# Covering the Tyr53 to Asn96 face of an anti-sigma factor antagonist with a nanobody

The surface in question is a mostly greasy helical face with charged residues along its edges. It belongs to an anti-sigma factor antagonist from Chloroflexota, and the binder laid over it is a nanobody of 118 residues. Both chains are numbered straight through from their first residue, not by an antibody scheme.

Target sequence: MNVLLETLPEQIYRIAPQGRLDAVTVPALEAVIDEQLAARHFRLIIDLSEVAYISSSGLRALLRARRQAQVGGGDVALCAMNARVTEVFEMIGFNNLFRIFGTSAAAAAALAKIVPASH

Starting nanobody: QVQLVESGGGLVQAGGSLRLSCAASGSTSSILVMGWYRQAPGKERELVAAIILEIDIIYYADSVKGRFTISRDNAKNTVYLQMNSLKPEDTAVYYCAALLEFSPSLYWGQGTQVTVSS

Predicted starting complex, target first:
Amino acid sequence: MNVLLETLPEQIYRIAPQGRLDAVTVPALEAVIDEQLAARHFRLIIDLSEVAYISSSGLRALLRARRQAQVGGGDVALCAMNARVTEVFEMIGFNNLFRIFGTSAAAAAALAKIVPASH
Amino acid sequence: QVQLVESGGGLVQAGGSLRLSCAASGSTSSILVMGWYRQAPGKERELVAAIILEIDIIYYADSVKGRFTISRDNAKNTVYLQMNSLKPEDTAVYYCAALLEFSPSLYWGQGTQVTVSS
Repeated sequence: MNVLLETLPEQIYRIAPQGRLDAVTVPALEAVIDEQLAARHFRLIIDLSEVAYISSSGLRALLRARRQAQVGGGDVALCAMNARVTEVFEMIGFNNLFRIFGTSAAAAAALAKIVPASH
Repeated sequence: QVQLVESGGGLVQAGGSLRLSCAASGSTSSILVMGWYRQAPGKERELVAAIILEIDIIYYADSVKGRFTISRDNAKNTVYLQMNSLKPEDTAVYYCAALLEFSPSLYWGQGTQVTVSS
């Protein structure tokens, strides 16, 4: 699975997995997320524009990322969900749990308003 | 592909309890999420509670937190909604719903009526 990483202004990081988020592919996404968290990068965008499908393992990975980013004083924003992924989120109430945006630019603007514990 | 059968609805006085059951049959091995929606007369259907089956992550609507508990029995492919401290505003048709990993849409049960009298 390809997972793209982009550094954005104001210490915001965009992580863009491609394809299916299932038990076989999710470890590649988790590895990129864990590397960012270990580097103390806590303002993360998970760009779902190239994600056609998400399994329970994919949903768990997003929840864990959100929790760990928030412990570090940031957050995880999601963007560009297709209709199928959106239905999954609405079914389980994740639309009330995550900050969700139509574009990466909107997600970045929202994360820029979070003032992390700077050092 | 999957069939969902709700049971456990009925008439109860305010402050009472009911337990709803949803039994899944058919191609159940690919069910990702099961949950409960409700629809009161003249209102839109709303999510009440949901569970991601493999990892037991649970969501509750704010209106039911602390009063309702979703749980499951994997051996029977059954999800439960324990409803305590019922209020007249909980009166609705309750629908079981399932999302399969590879399906574009939700599967729905027939619904079960819950009526809470004051």

## The surface being covered

On the target, the helical part of the site includes Ser56, Leu59, Arg60 and Leu63, then Arg84, Glu87, Val88, Met91, Ile92, Phe94 and Asn96. Loop residues Arg20, Tyr53, Ile54, Ser55 and Gly93 complete it.

In the starting model, the binder's CDR1 (Leu32, Val33) and CDR2 (Ala50, Ile52, Ile55, Ile57, Tyr59) lay over the greasy centre and the Arg60 side. Its CDR3 ran past Tyr53, Arg84, Glu87 and Met91. Structures and outcomes alike were computed, not measured in a laboratory. Each variant below was made from the best design so far and compared with it.

## The Ile92 patch and the CDR3 rim

The first variant combined A50E in CDR2 with E101K and S105L in CDR3. It was far inferior by the score, and the starting design stayed in place. Ala50 had sat against the target's Ile92, Glu101 had hydrogen-bonded to Tyr53, and Ser105 had only grazed Glu87. The variant gave no reliable pose, so its new contacts can't be read. One likely problem is the charge that A50E put against a greasy patch, though the three edits were not separated.

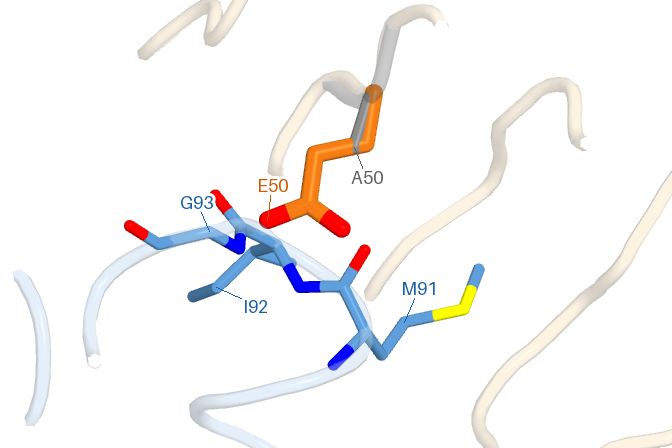
Close-up of A50E laid onto the earlier design's pose, with the old side chain in gray, the new one in orange and target residues Met91, Ile92 and Gly93 in blue. Each close-up shows one of several predicted models, with close polar atoms joined by dashes; a bond that most other predictions lack is treated as absent in the text.

Next came V33I, a single edit in CDR1. It was predicted to be neutral, and the starting design was kept. Val33 already touched the target's Met91 and Ile92, and Ile33 touched the same two. The extra carbon probably added little because both neighbours were already in reach.

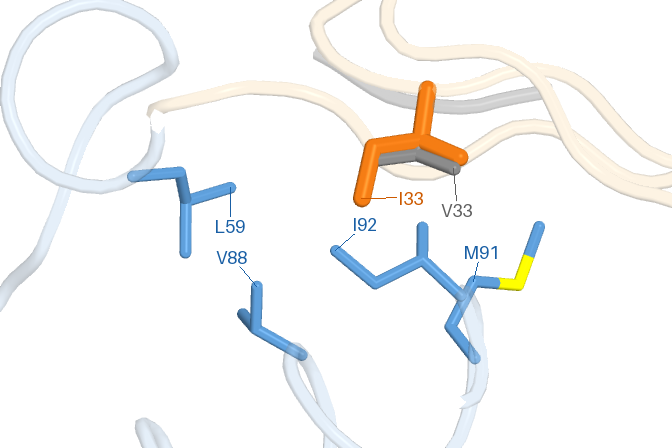
Close-up of V33I beside target residues Leu59, Val88, Met91 and Ile92.

Another variant joined Y59M in CDR2 to L100F and P104L in CDR3. It was inferior by the score and was not carried forward. Tyr59 had packed against the target's Ile92 and Gly93 and hydrogen-bonded to Asn96, while Leu100 and Pro104 had made only light contact near Arg84. The model settled on no dependable pose, so nothing here shows which edit did the harm.

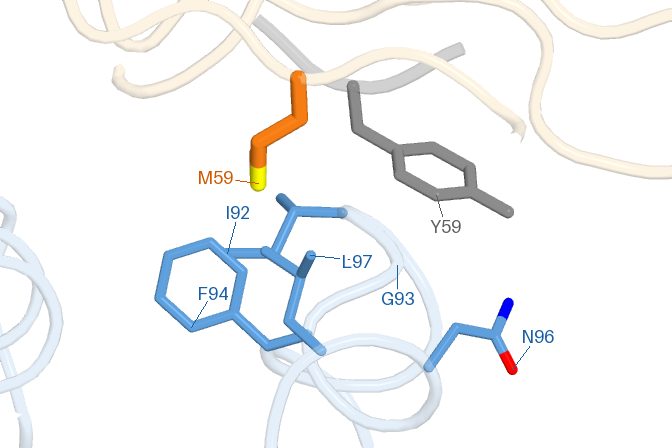
Close-up of Y59M beside target residues Ile92, Gly93, Phe94, Asn96 and Leu97.

## CDR3 across Tyr53, Arg84 and Met91

P104Y was then tried alone in CDR3. It was predicted to be tolerated, with no real change, so the starting design remained the reference. Pro104 had only skimmed Arg84 and Glu87. Tyr104 lay against the target's Tyr53, Arg84 and Val88, and its side chain hydrogen-bonded to the backbone of Ile54. Meanwhile Leu32, Ala50 and Ala97 of the binder each lost a contact, which may have offset the gain.

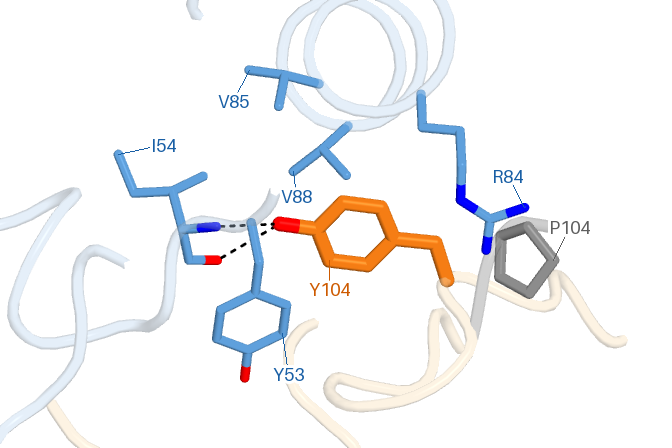
Close-up of P104Y beside target residues Tyr53, Ile54, Arg84, Val85 and Val88.

L106P, also in CDR3, was tested by itself. It scored level with the best design so far and was not adopted. Leu106 had packed against the target's Met91 and used its backbone to hydrogen-bond with Glu87. Pro106 kept the Met91 contact but lost the hydrogen bond, as expected of a proline, whose backbone nitrogen carries no hydrogen. That bond seems to have counted for little in the prediction.

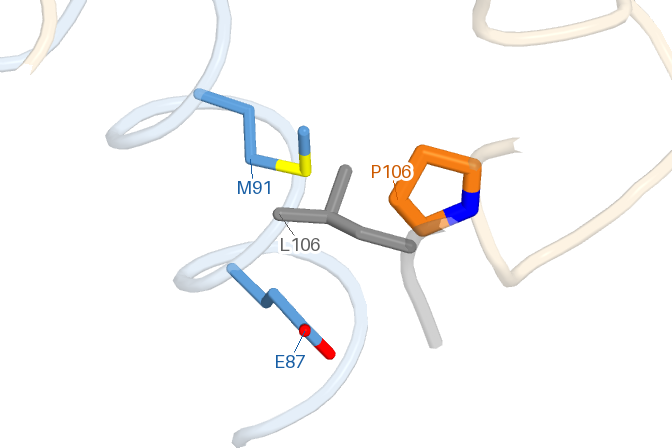
Close-up of L106P beside target residues Glu87 and Met91.

The following variant brought together L53V in CDR2 and L99M and P104Y in CDR3. It was far superior by the score and became the new best design. Position 53 had no steady contact with the target before or after. Leu99 had packed on Val88 and Met91, and Met99 kept both and added Glu87, perhaps because methionine is longer and more flexible. Tyr104 made the same contacts as when tried alone. Since P104Y alone had changed nothing, the gain needed at least one of the other edits, but which one is not known.

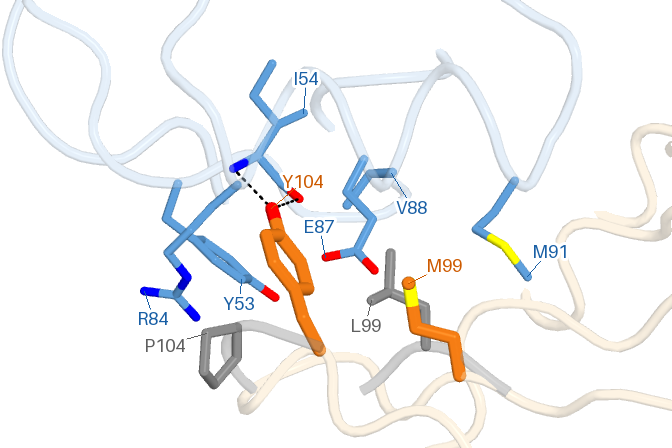
Close-up of L99M and P104Y beside target residues Tyr53, Ile54, Arg84, Glu87, Val88 and Met91.

S103V changed one small CDR3 residue. It was predicted to be strongly damaging, and the best design so far was left unaltered. Ser103 had hydrogen-bonded to the target's Arg84 through its backbone, and Val103 only brushed Arg84. Glu101 also lost its hydrogen bond to the backbone of Ser56. A bulkier side chain may have disturbed the loop, since the lost Arg84 bond never involved the serine side chain itself.

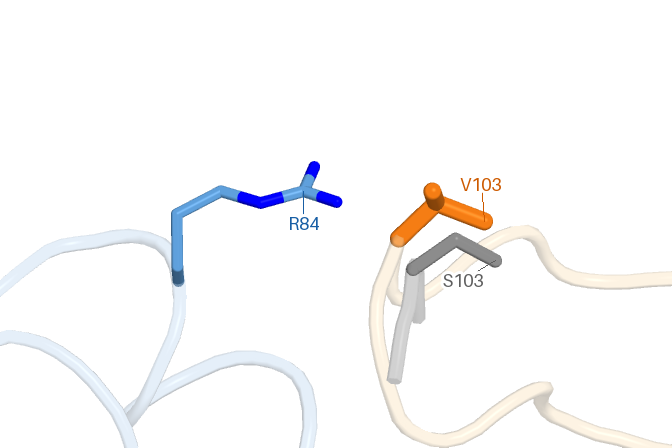
Close-up of S103V beside target residue Arg84.

## CDR2 along Leu63, with CDR3 alongside

One variant combined I57Y in CDR2 with A97I and Y104M in CDR3. It was far inferior by the score and was dropped. Ile57 had packed on the target's Leu63, whereas Tyr57 turned to Leu97. Ala97 had grazed Met91, and Ile97 held no steady contact. Met104 kept Arg84 and Val88 but lost Tyr53 and the hydrogen bond to Ile54, which a methionine side chain has no hydroxyl to make. How much each edit cost cannot be told apart.

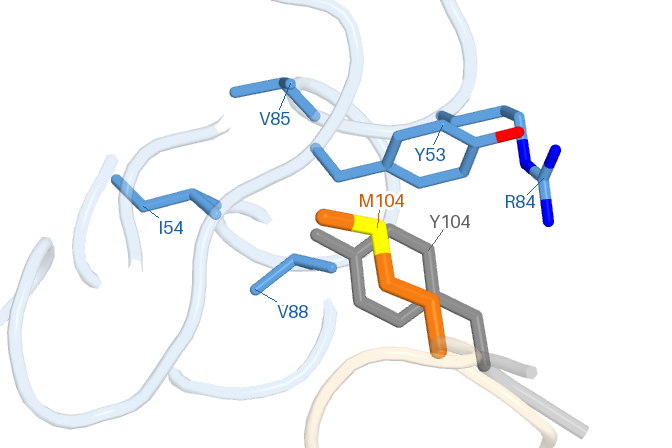
Close-up of Y104M beside target residues Tyr53, Ile54, Arg84, Val85 and Val88.

I55D in CDR2 was paired with M99R in CDR3. The pair was predicted to be severely damaging, and the best design so far stood. Ile55 had packed on the target's Ser56 and Arg60, and Met99 on Glu87, Val88 and Met91. No trustworthy pose emerged. Both edits put a charge where a greasy side chain had been, and nearby opposite charges on Arg60 and Glu87 evidently did not make up for it.

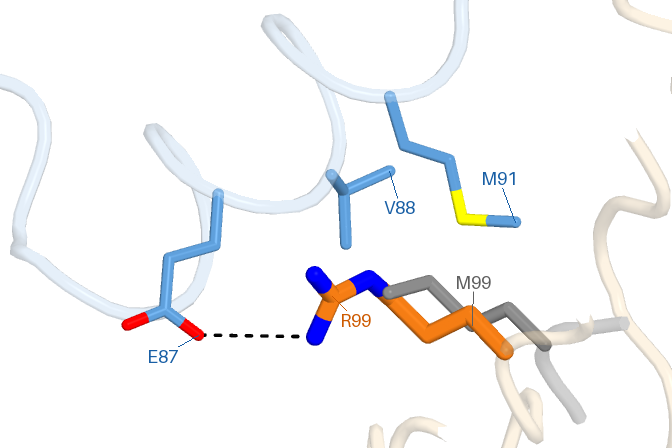
Close-up of M99R beside target residues Glu87, Val88 and Met91.

I57L was a subtler, single edit in CDR2. It was inferior by the score, so Ile57 was retained. Leu57 kept the contact with the target's Leu63 and even gained Phe94. Elsewhere, Ile55 lost Ser56 and Trp108 lost Met91. The difference in side-chain shape may have nudged these neighbours, though the contacts explain the result only in part.

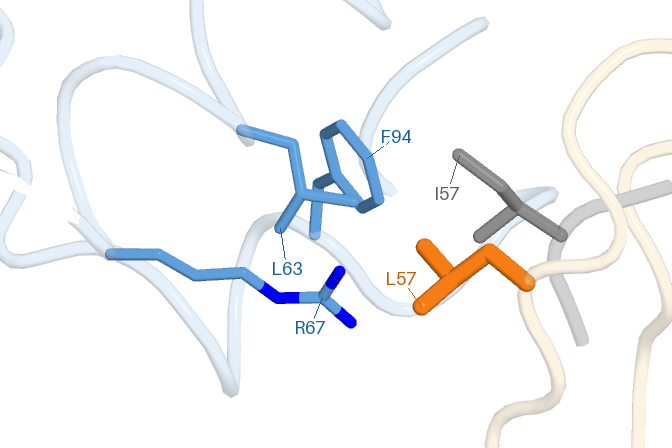
Close-up of I57L beside target residues Leu63, Arg67 and Phe94.

L32A in CDR1 was combined with E101D and Y104W in CDR3. The trio was predicted to be highly damaging and went no further. Leu32 had packed on the target's Ser56 and Val88, but Ala32 only grazed Ser56. Asp101 still bonded to Ser56, and Trp104 kept the hydrogen bond to Ile54 while losing Arg84. The whole binder shifted, and Ile52 lost Ile92. The smaller Ala32 offers less greasy surface, but no single edit can be blamed.

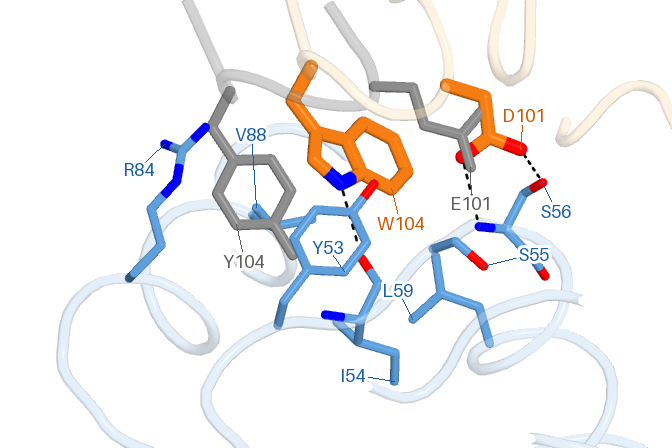
Close-up of Y104W and E101D beside target residues Tyr53, Ile54, Ser55, Ser56, Leu59, Arg84 and Val88.

## CDR1 and CDR2 around Ile92

V33I came up again, now in a design that carried Val53, Met99 and Tyr104. This time it was superior by the score, and it was carried forward. In this setting Val33 had reached only the target's Ile92, while Ile33 packed on both Met91 and Ile92. Ala50 also regained Ile92, though Ile52 lost Phe94. The larger side chain probably helped here by restoring a contact that the starting design had never lacked.

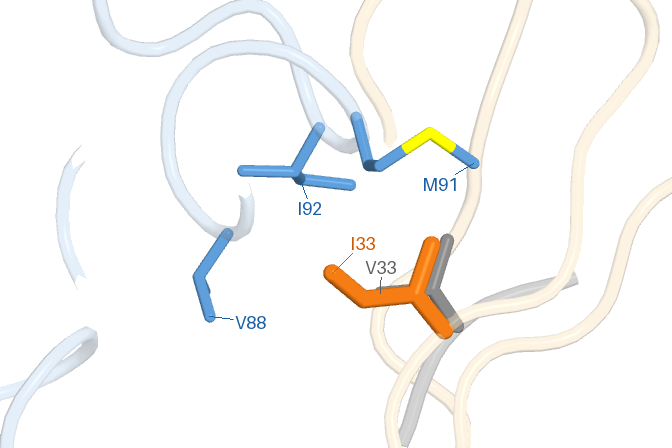
Close-up of V33I beside target residues Val88, Met91 and Ile92.

Y59S tested the outer end of CDR2. It was predicted to be neutral, and Tyr59 was kept. Tyr59 had packed on the target's Ile92, Gly93, Asn96 and Leu97 and hydrogen-bonded to Asn96. Ser59 touched only Ile92, with a side-chain hydrogen bond to that residue's backbone. This new bond may have made up for part of the lost aromatic surface.

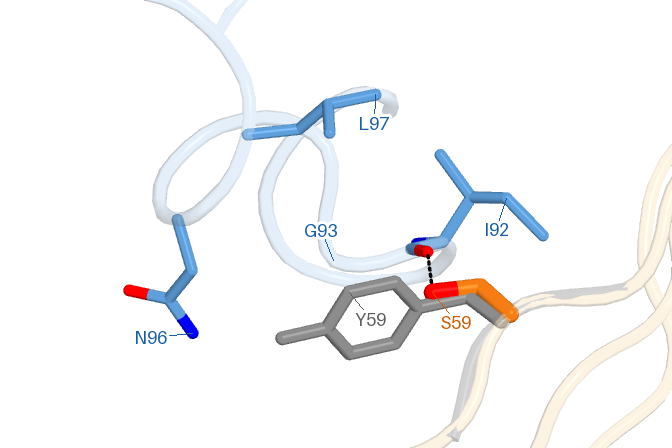
Close-up of Y59S beside target residues Ile92, Gly93, Asn96 and Leu97.

Two central CDR2 residues were then changed together, I52Y and I55Q. The result was far inferior by the score, and both isoleucines stayed. Ile52 had packed on the target's Ser56, Leu59 and Ile92, and Ile55 on Ser56 and Arg60. The model could not place the variant with confidence. Tyrosine is much larger than isoleucine and may not fit at position 52, but the share of each edit is unknown.

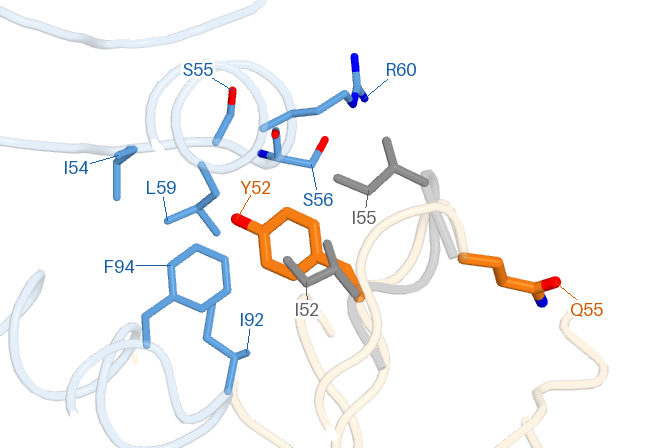
Close-up of I52Y and I55Q beside target residues Ile54, Ser55, Ser56, Leu59, Arg60, Ile92 and Phe94.

## CDR3 beside Tyr53

E101W and Y104M were made together in CDR3. They were predicted to be very damaging, and the best design so far was unchanged. Glu101 had made only light contact with the target's Tyr53 and Ser56, while Tyr104 had packed on Tyr53, Arg84 and Val88 and bonded to the backbone of Ile54. The pose was again unreliable. Methionine cannot replace the tyrosine's hydroxyl, but E101W may have done as much harm.

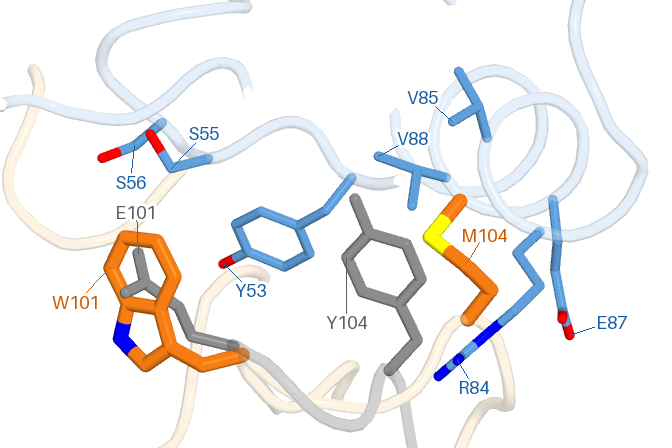
Close-up of Y104M and E101W laid onto the earlier design's pose, beside target residues Tyr53, Ser55, Ser56, Arg84, Val85, Glu87 and Val88.

F102I and L106T, also in CDR3, formed the next pair. It was predicted to be advantageous and became the new best design. Ile102 kept what Phe102 had: packing on the target's Tyr53 and a hydrogen bond to it from the binder's backbone. Thr106, like Leu106, packed on Met91. Trp108 lost its own contact with Met91. The contacts therefore do not explain the gain, and the two edits were not tested apart.

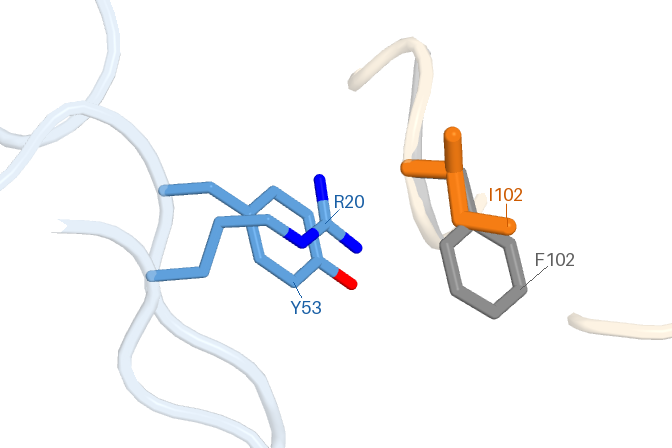
Close-up of F102I beside target residues Arg20 and Tyr53.

E101F was tried alone on that design. It was inferior by the score, so Glu101 remained. Glu101 had only brushed the target's Tyr53, whereas Phe101 hydrogen-bonded to it through its backbone. On contacts alone this looks like a gain, so they do not account for the drop.

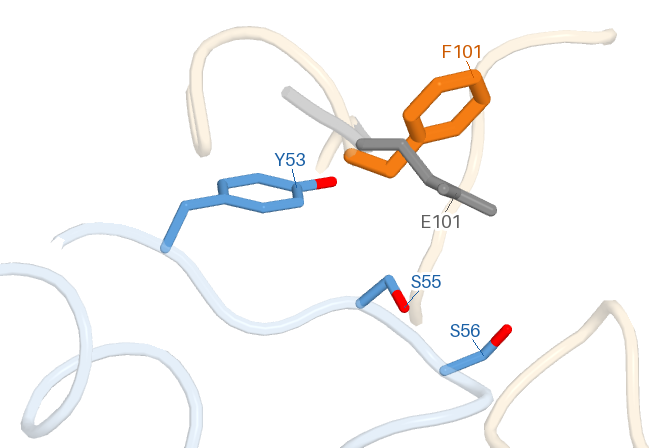
Close-up of E101F beside target residues Tyr53, Ser55 and Ser56.

The overall best design was therefore the one that carried V33I, L53V, L99M, F102I, P104Y and L106T. It was predicted to be far better than the starting nanobody, with a confidently modelled interface.

Final design: QVQLVESGGGLVQAGGSLRLSCAASGSTSSILIMGWYRQAPGKERELVAAIIVEIDIIYYADSVKGRFTISRDNAKNTVYLQMNSLKPEDTAVYYCAAMLEISYSTYWGQGTQVTVSS

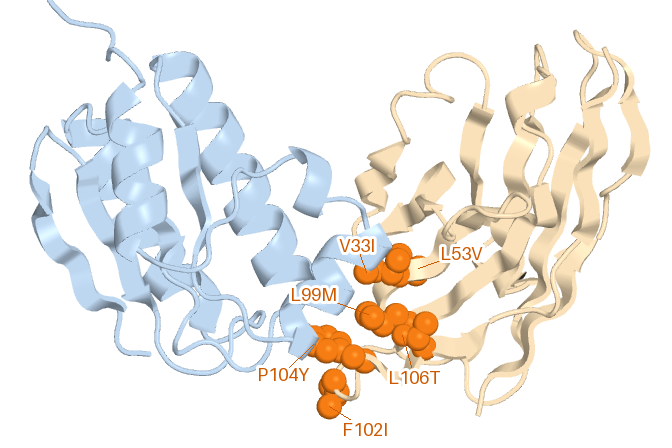
The whole final complex, with the target in pale blue, the binder in pale orange and the side chains that differ from the start as orange spheres.

## What this target wants from a binder

The predictions favor a greasy core over the target's Met91, Ile92, Leu59 and Leu63. Isoleucine at binder position 33 suits it, though its benefit depended on the rest of the design. Isoleucine at 57 is well supported, since leucine alone was worse. Keeping Ala50, Ile52 and Ile55 is also favored, but their replacements were tested only in combinations.

On the CDR3 side, methionine at 99 and tyrosine at 104 belong to the best design. Met99 spans Glu87, Val88 and Met91, while Tyr104 covers Tyr53, Arg84 and Val88 and bonds to Ile54. Their credit is shared with L53V, and P104Y alone was neutral. Ser103 should stay small, because valine alone was strongly damaging. Glu101 is best left as it is: all four replacements fell in losing variants, although only phenylalanine was tested alone.

Some positions leave room. Tyr59 accepted serine, and position 106 accepted proline alone and threonine alongside F102I.

The main thing to avoid is a charge set into the greasy surface, as at positions 50, 55 and 99, even when an opposite charge lies nearby. That advice rests on combined edits, so it is a strong suspicion and not a settled rule. Extra contacts are not a safe guide either, since P104Y, I57L and E101F each gained some without a better predicted result.